# Designing a minibinder against a MarR family regulator

The target is a MarR family transcriptional regulator from Lentilactobacillus.

Target sequence: MIFLNRGIRRTERRLLRKYARQHGLAPNELLLIDTLVDFPNNSIMGLADILELNKSTVSTIAKQLINKHFVSQEVDPANHSRFQLNATAKGRQLAEGIYDAYLTELNTVFSLDQLDLNRIKDVLTIIHKRID

Starting binder sequence: MDDLDEYDDIADKLMEKFGGPSPEVQIAFKRFKRRVARLRAAGDNSPETVSDIAIELLLLILRLFDQ

Predicted complex (target, then binder):
């Protein structure tokens, strides 16, 4: 289990890096955009906590994404001495497109036929019935 | 319950029981939820779409084993 999982995770990271690079993004830039979709109106400190990255790294990535118009920065209406970050519509659409392409290729790399897919669905149905 | 509903429910229950503070797991879960919501809004339940979602759910399960 653990070695199979690590092999799959390595393939995931490779494909995700490939598709991010095709759009001029580093993996951490894509991750930051994706995080802001789920945790909007956020700060450098908040994102650093969520991502378990240091503030200087997050600040650098955020600045790059703002310059590319994938992230916006505005004054926090609840505290005018603070800023909040959000994914722009352009950033959200880009991240969605990259993750969709990555997932489709990952499915192709597994070369799963209909029988294999049915086996996966059967296992998921068993999990569904047993999980409570 | 169609396949997307089933997979959505599995993800919720897995995260309730086994979810932890790992940012990789939390982000992957929320991405899964967003993709399911988007596909429902588009009315997309093609076999290819369902297969992709089943694979994404399997990948979420594997992340849960790693945390």
């Amino acid at each position: 289990m653990i070695f199979l999982n690590r092999g799959i995770r390595r393939t995931e990271r490779r494909l995700l890096r490939k598709y991010a690079r095709q759009h001029g993004l580093a993996p951490n830039e894509l991750l930051l955009i994706d995080t802001l979709v789920d945790f909007p109106n956020n700060s450098i400190m908040g994102l650093a906590d969520i991502l378990e990255l240091n503030k200087s790294t997050v600040s650098t990535i955020a600045k790059q994404l703002i310059n590319k118009h994938f992230v916006s920065q505005e004054v926090d209406p609840a505290n005018h001495s603070r800023f909040q970050l959000n994914a722009t519509a352009k950033g959200r659409q880009l991240a969605e497109g990259i993750y969709d392409a990555y997932l489709t290729e990952l499915n192709t790399v597994f070369s799963l036929d209909q029988l294999d897919l049915n086996r996966i669905k059967d296992v998921l149905t068993i999990i569904h019935k047993r999980i409570d | 319950m169609d396949d997307l509903d089933e997979y959505d429910d599995i993800a919720d229950k897995l995260m309730e029981k086994f979810g932890g503070p790992s940012p990789e797991v939390q982000i992957a879960f929320k991405r899964f939820k967003r993709r399911v919501a988007r596909l429902r809004a588009a009315g997309d339940n093609s076999p290819e779409t369902v297969s992709d979602i089943a694979i994404e759910l399997l990948l979420l399960i594997l992340r849960l084993f790693d945390q």

All structures and binding effects described here are computed rather than measured.

## The central contacts of helices 2 and 3

Step 1 makes the substitution E56K in the starting design, our first reference (the best design so far). In binder helix 3, E56 rests against target L103. The variant is a far poorer predicted binder, and it cannot be placed reliably on the target. E56 has no salt bridge to the target to lose, so its contacts do not explain an effect this large.

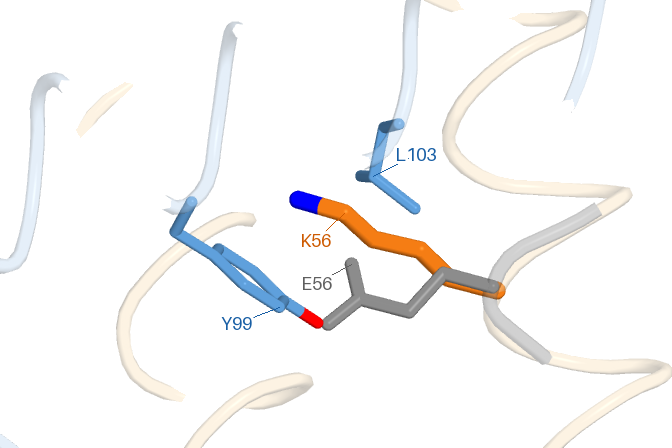
Binder substitution E56K near target Y99 and L103, with the old side chain in gray, the new one in orange and target residues in blue. These views use one predicted model apiece and draw its polar contacts as dashes; the discussion ignores those that don't recur across predictions.

Step 2 combines R31Q and L59I. R31, in helix 2, forms a salt bridge with target D34 and lies against target Y99, to which it also hydrogen-bonds. L59, in helix 3, touches target E12 and L106. The calculation strongly disfavors the pair and gives no dependable bound arrangement. Glutamine cannot keep the salt bridge, and isoleucine branches closer to the backbone than leucine; either could be responsible.

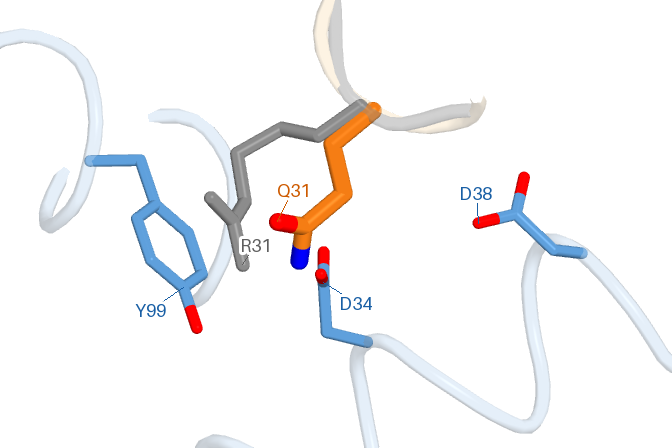
R31Q, with the variant overlaid on the reference pose, beside target D34, D38 and Y99.

Step 3 introduces R35P in helix 2, where the arginine pairs with target D100 and leans on L103. This is computed to be highly unfavorable, and the binding mode becomes uncertain. Proline removes the charge and lacks the backbone NH that a helix needs, so it probably disturbs the neighboring contacts too.

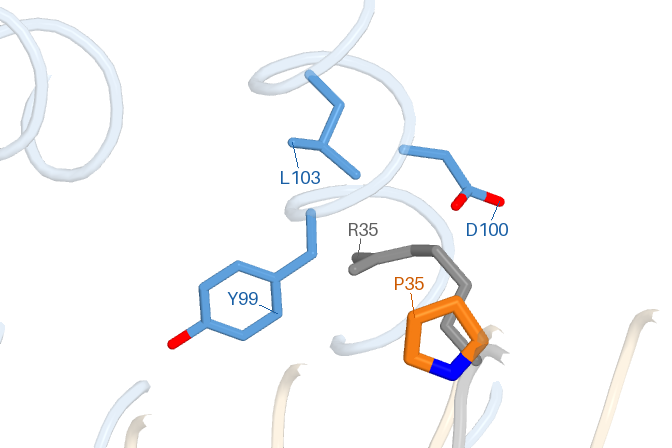
R35P beside target Y99, D100 and L103.

Step 4 tests D52A in helix 3. The aspartate hydrogen-bonds to target T104 and N107 and touches L103. The result is a poorer predicted binder. Alanine makes no lasting target contact, and binder S51 loses its hydrogen bond to target N107, although binder E6 gains one to target H128. The loss of the small polar network around N107 is the likely cost.

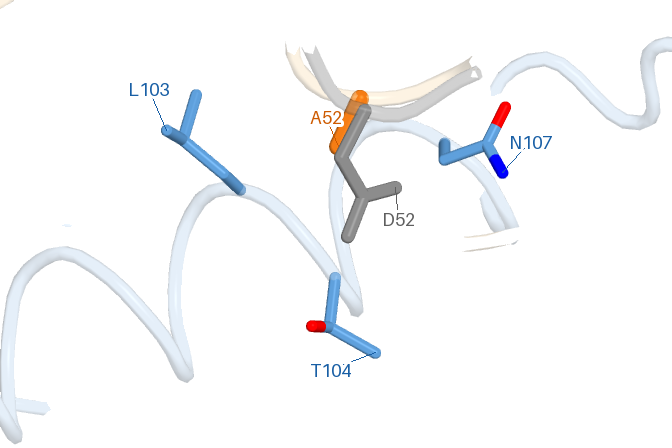
D52A with target L103, T104 and N107.

## Helix 1 and the arginines of helix 2

Step 5 pairs I10T in helix 1 with R38V in helix 2. I10 sits against target L124 and H128, while R38 forms salt bridges with target E96 and D100. The combination is computed to be unfavorable. T10 reaches only H128, and V38 has no stable partner. Binder R35, S51 and D52 also lose contacts. Reduced hydrophobic packing and lost charge pairing are both plausible causes.

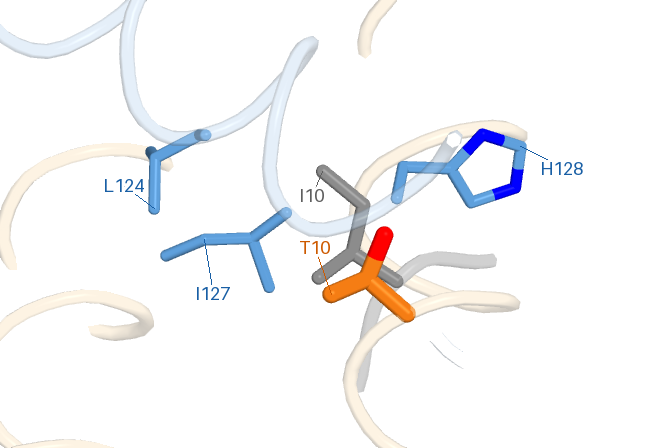
I10T next to target L124, I127 and H128.

Step 6 makes D9L in helix 1, replacing an aspartate that touches and hydrogen-bonds to target H128. Predicted binding is about the same, and the substitution is not kept. Leucine only grazes H128. Binder E6 shifts its hydrogen bond from target T125 to H128, which may compensate, while binder D66 loses its bond to target N5.

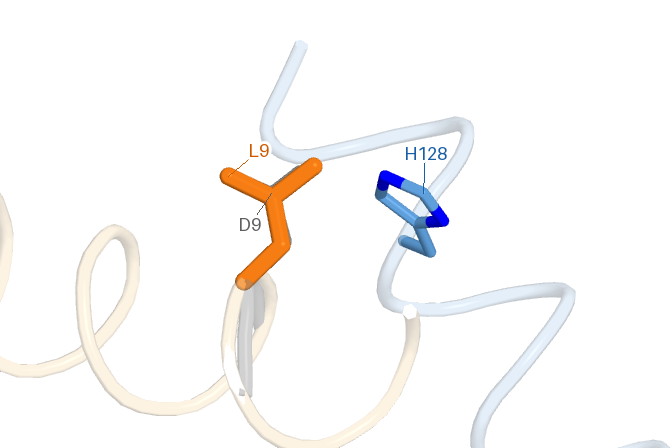
D9L beside target H128.

Step 7 changes R31 alone, with R31M, at the helix 2 site facing target D34 and Y99. The variant is a much poorer predicted binder, with no trustworthy placement. Methionine keeps a long side chain but, like the glutamine of step 2, has no charge. Both results suggest that this site needs arginine's charged, hydrogen-bonding tip.

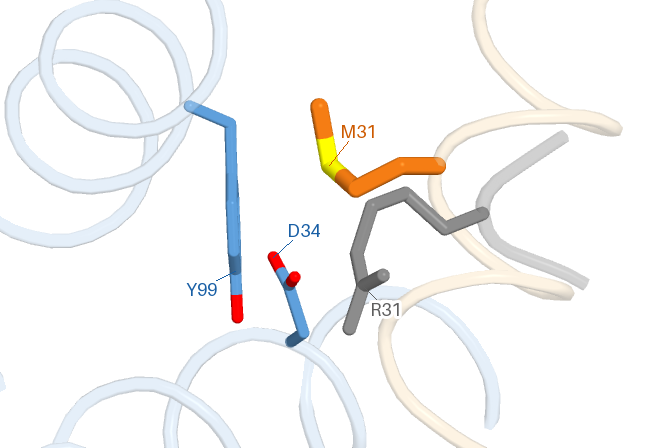
R31M with target D34 and Y99.

## Helix 3 and the edges of the interface

Step 8 combines K13E and L62Y. K13, in helix 1, touches target I131 and pairs with D132. L62, in helix 3, lies against target N5 and I8 and has a backbone hydrogen bond with N5. Together they are strongly disfavored by the calculation, which finds no reliable complex. Glutamate may repel D132, and tyrosine may be too bulky for its site, but the effects cannot be separated.

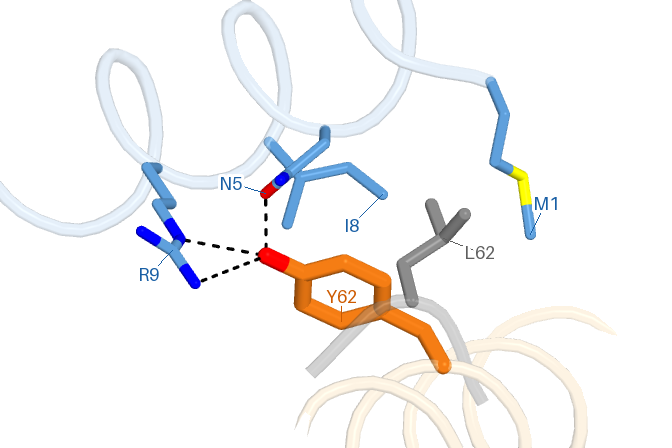
L62Y among target M1, N5, I8 and R9.

Step 9 puts arginines into helix 3 with S51R and L62R. S51 hydrogen-bonds to target N107 and touches L117, while L62 meets target N5 and I8. This is computed to be very unfavorable, and the binder's position is again unresolved. R51 may crowd a site that held a small residue, and R62 would bring positive charge near target R9.

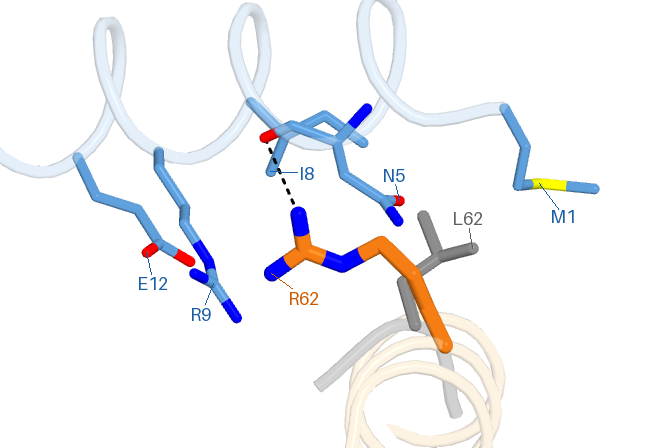
L62R near target M1, N5, I8, R9 and E12.

Step 10 makes P23N near the start of helix 2, where proline rests on target I50 and E52. The variant is a better predicted binder and becomes the reference. Asparagine stays against I50 while hydrogen-bonding to target E52 and to the backbone of D49 and I50. Binder I27 also reaches I50 and binder E6 bonds to target H128, although binder K17 leaves target I131. The gain probably comes from the amide, which can donate hydrogen bonds to the end of a target helix as proline cannot.

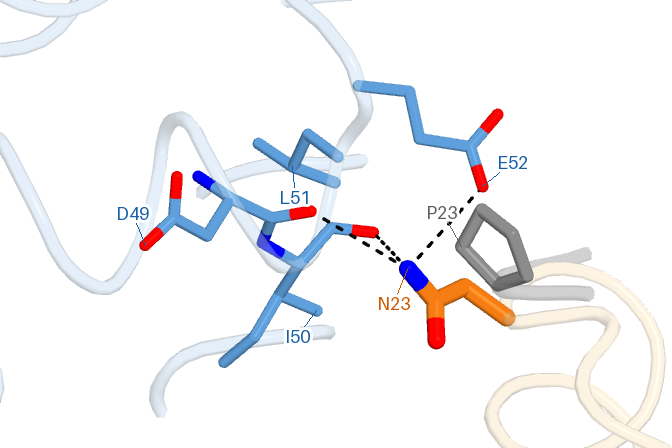
P23N beside target D49, I50, L51 and E52.

Step 11 tests L62K by itself, replacing the helix 3 leucine that touches target N5 and I8. The calculation disfavors it heavily. Lysine finds no steady partner. Helix 1 contacts also change: binder D3 and E6 lose their bonds to target K121 and H128, while binder K17 meets target I131 and D132. Position 62 thus matters on its own, perhaps because a positive charge sits badly beside target I8 and R9.

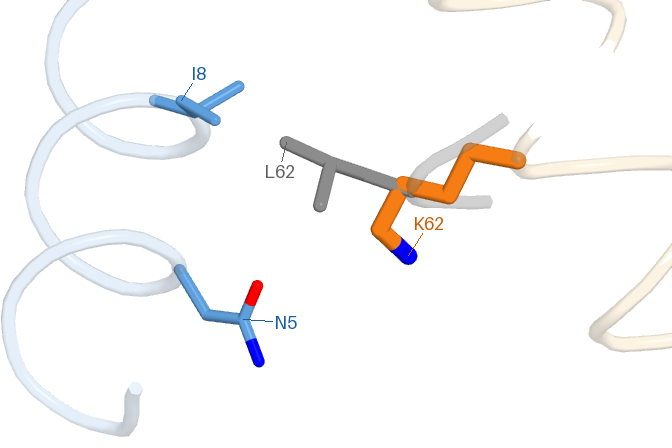
L62K with target N5 and I8.

Step 12 introduces A54M in helix 3, where alanine only brushes target I120 and L124. The substitution is computed to be favorable and joins P23N in the reference. Methionine nestles against target L117, I120, K121 and L124. Nearby, binder I55 gains contact with target N107, and binder S51 gives up L117. The long, flexible side chain appears to fill a largely hydrophobic space that alanine leaves open.

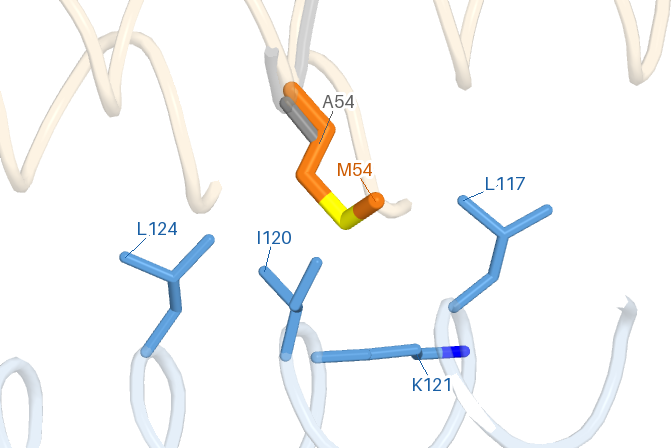
A54M among target L117, I120, K121 and L124.

Step 13 makes F65L near the end of helix 3. In the current reference, F65 has no persistent target contact. The calculation is essentially indifferent, so phenylalanine stays. Leucine also lacks a steady partner, though binder L62 gains contact with target N5. Position 65 seems to contribute little with either residue.

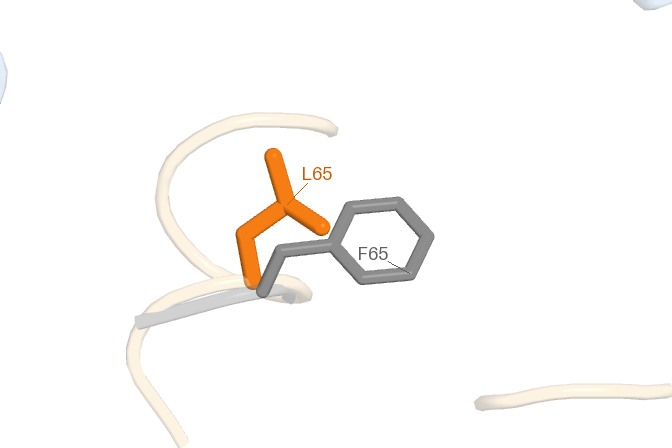
F65L, with no target residue close enough to be drawn.

Step 14 combines the reversion N23P with S51E. N23 hydrogen-bonds to target D49, I50 and E52, and S51 to target N107. The variant is a far poorer predicted binder. Proline merely rests on I50 and E52, and glutamate touches target L117 without bonding to N107. Step 10 suggests that the reversion explains part of the loss, and the larger, charged residue at 51 may add to it.

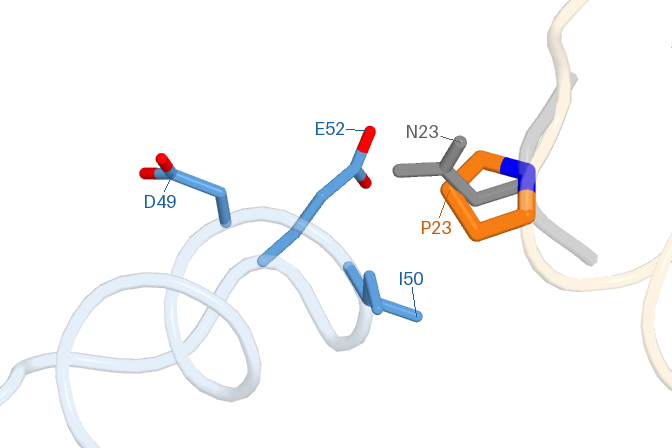
N23P next to target D49, I50 and E52.

## Packing surfaces across the three helices

Step 15 shortens two side chains with I10S and L59V. I10, in helix 1, covers target L124 and H128; L59, in helix 3, meets target E12 and L106. The pair is computed to be strongly unfavorable. Serine scarcely reaches H128, and valine only skims target I8, Y102 and L106. Binder M1 and E6 also lose interactions with H128. Looser packing is the likely cause, though each site's share is unknown.

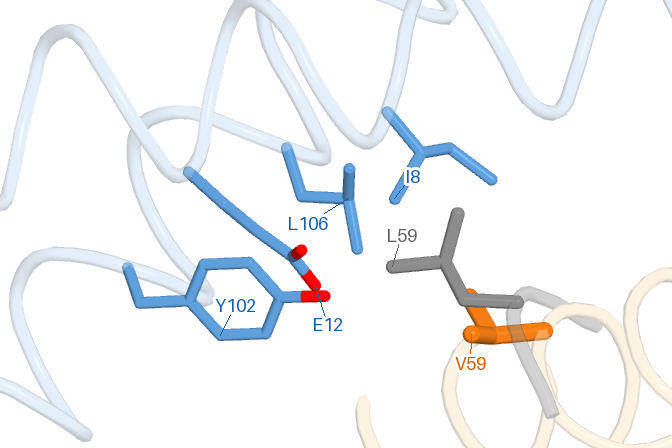
L59V near target I8, E12, Y102 and L106.

Step 16 pairs E6M with A28F. E6, in helix 1, hydrogen-bonds to target T125 and H128 and touches the histidine, whereas A28, in helix 2, has no regular target contact. The calculation favors the pair, and both enter the reference. M6 lies against T125 and H128 without hydrogen bonds, and F28 still does not engage the target. Binder R63 gains contact with target R9, while binder L59 loses target L106. Methionine may suit this surface better, or phenylalanine may support the binder's fold; neither can be credited alone.

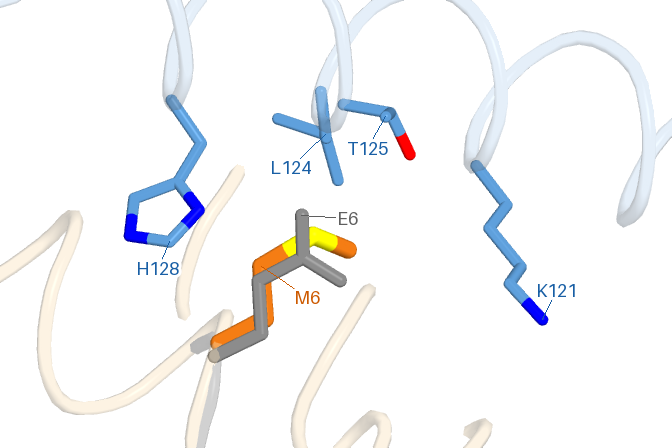
E6M with target K121, L124, T125 and H128.

Step 17 makes N23P alone, removing the asparagine bonded to target D49, I50 and E52. This yields a poorer predicted binder. Proline touches I50 and E52 but forms no hydrogen bonds, binder I27 loses I50, and binder R34 loses a salt bridge to target E96. Together with step 10, this supports the idea that the asparagine's hydrogen bonds matter.

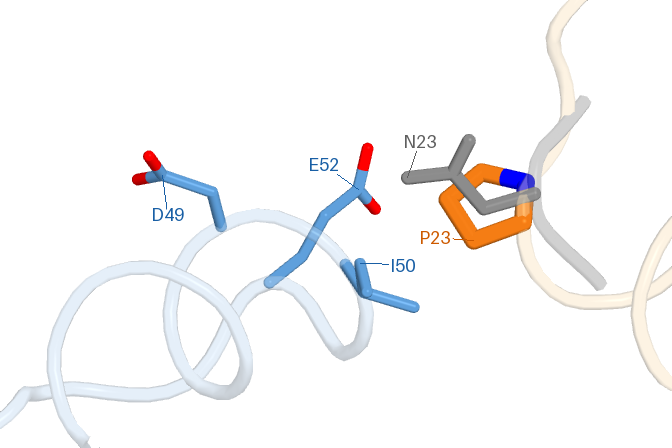
The single substitution N23P beside target D49, I50 and E52.

Step 18 combines L59R and L62V in helix 3. Here L59 touches target E12, and L62 makes only glancing contact with target M1, N5 and I8. The combination is strongly disfavored by the calculation. Yet R59 forms a salt bridge with E12, hydrogen-bonds to target Y102 and touches L106, while V62 settles against N5 and I8. These contacts do not explain the result. Losses in helix 2 may be relevant: binder N23 and R31 no longer bond to target E52 and Y99, and binder K30 leaves target D38.

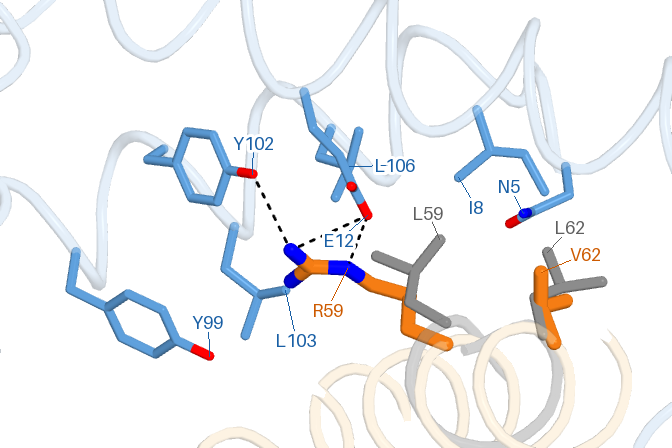
L59R and L62V among target N5, I8, E12, Y99, Y102, L103 and L106.

Step 19 tests L57Y in helix 3, where leucine lies against target L124. It is computed to be highly unfavorable and is not kept. Tyrosine still touches L124, but binder M1 and D9 lose packing against target H128, and binder R34 loses its hydrogen bond to the backbone of target D34. The local contact offers no explanation, though the larger ring may push the binder's helices out of position.

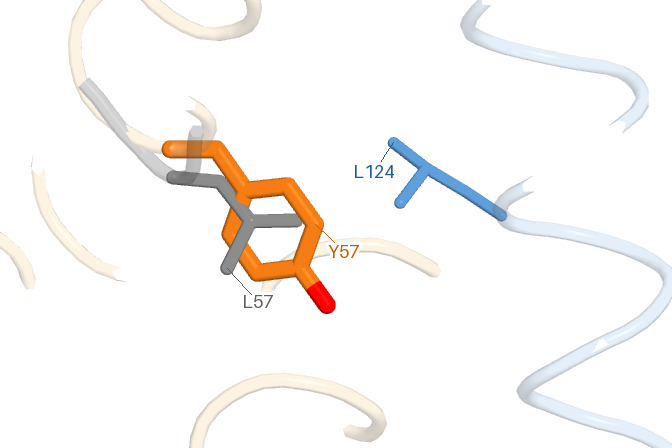
L57Y beside target L124.

## The interface as a whole

The best design is the reference from step 16. It carries E6M, P23N, A28F and A54M and is a far better predicted binder than the starting design, with a confidently modelled interface.

Final binder sequence: MDDLDMYDDIADKLMEKFGGPSNEVQIFFKRFKRRVARLRAAGDNSPETVSDIMIELLLLILRLFDQ

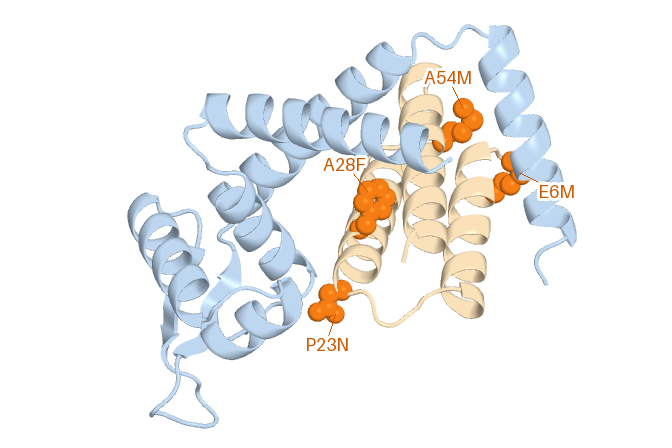
The final complex, with the target in pale blue, the binder in pale orange and side chains that differ from the start as orange spheres.

Along binder helix 2, the predictions favor positive side chains facing the target's acidic D34, D38, E96 and D100. Arginines at 31, 34, 35 and 38 fill this role, with the clearest evidence for R31. They also favor short hydrogen-bonding residues: asparagine at 23 for target D49, I50 and E52, aspartate at 52 for target T104 and N107, and possibly serine at 51.

Against the target stretch from L117 to H128, the predictions mostly favor nonpolar side chains long enough to reach it. Methionine at binder position 54 is supported on its own, and leucine is preferred to tyrosine at 57. Support for binder I10, and for M6 with F28, comes only from paired substitutions. Elsewhere on helix 3, the calculation favors keeping E56 and L62, and probably L59.

The changes to avoid, according to the predictions, are proline at 23 or 35, lysine at 56 or 62, loss of the charge at 31, and combinations that shorten the packing residues at 10 and 59. Positions 9 and 65 accept leucine with no computed benefit. A new local contact is worth judging against the whole interface, since it can accompany losses on another helix.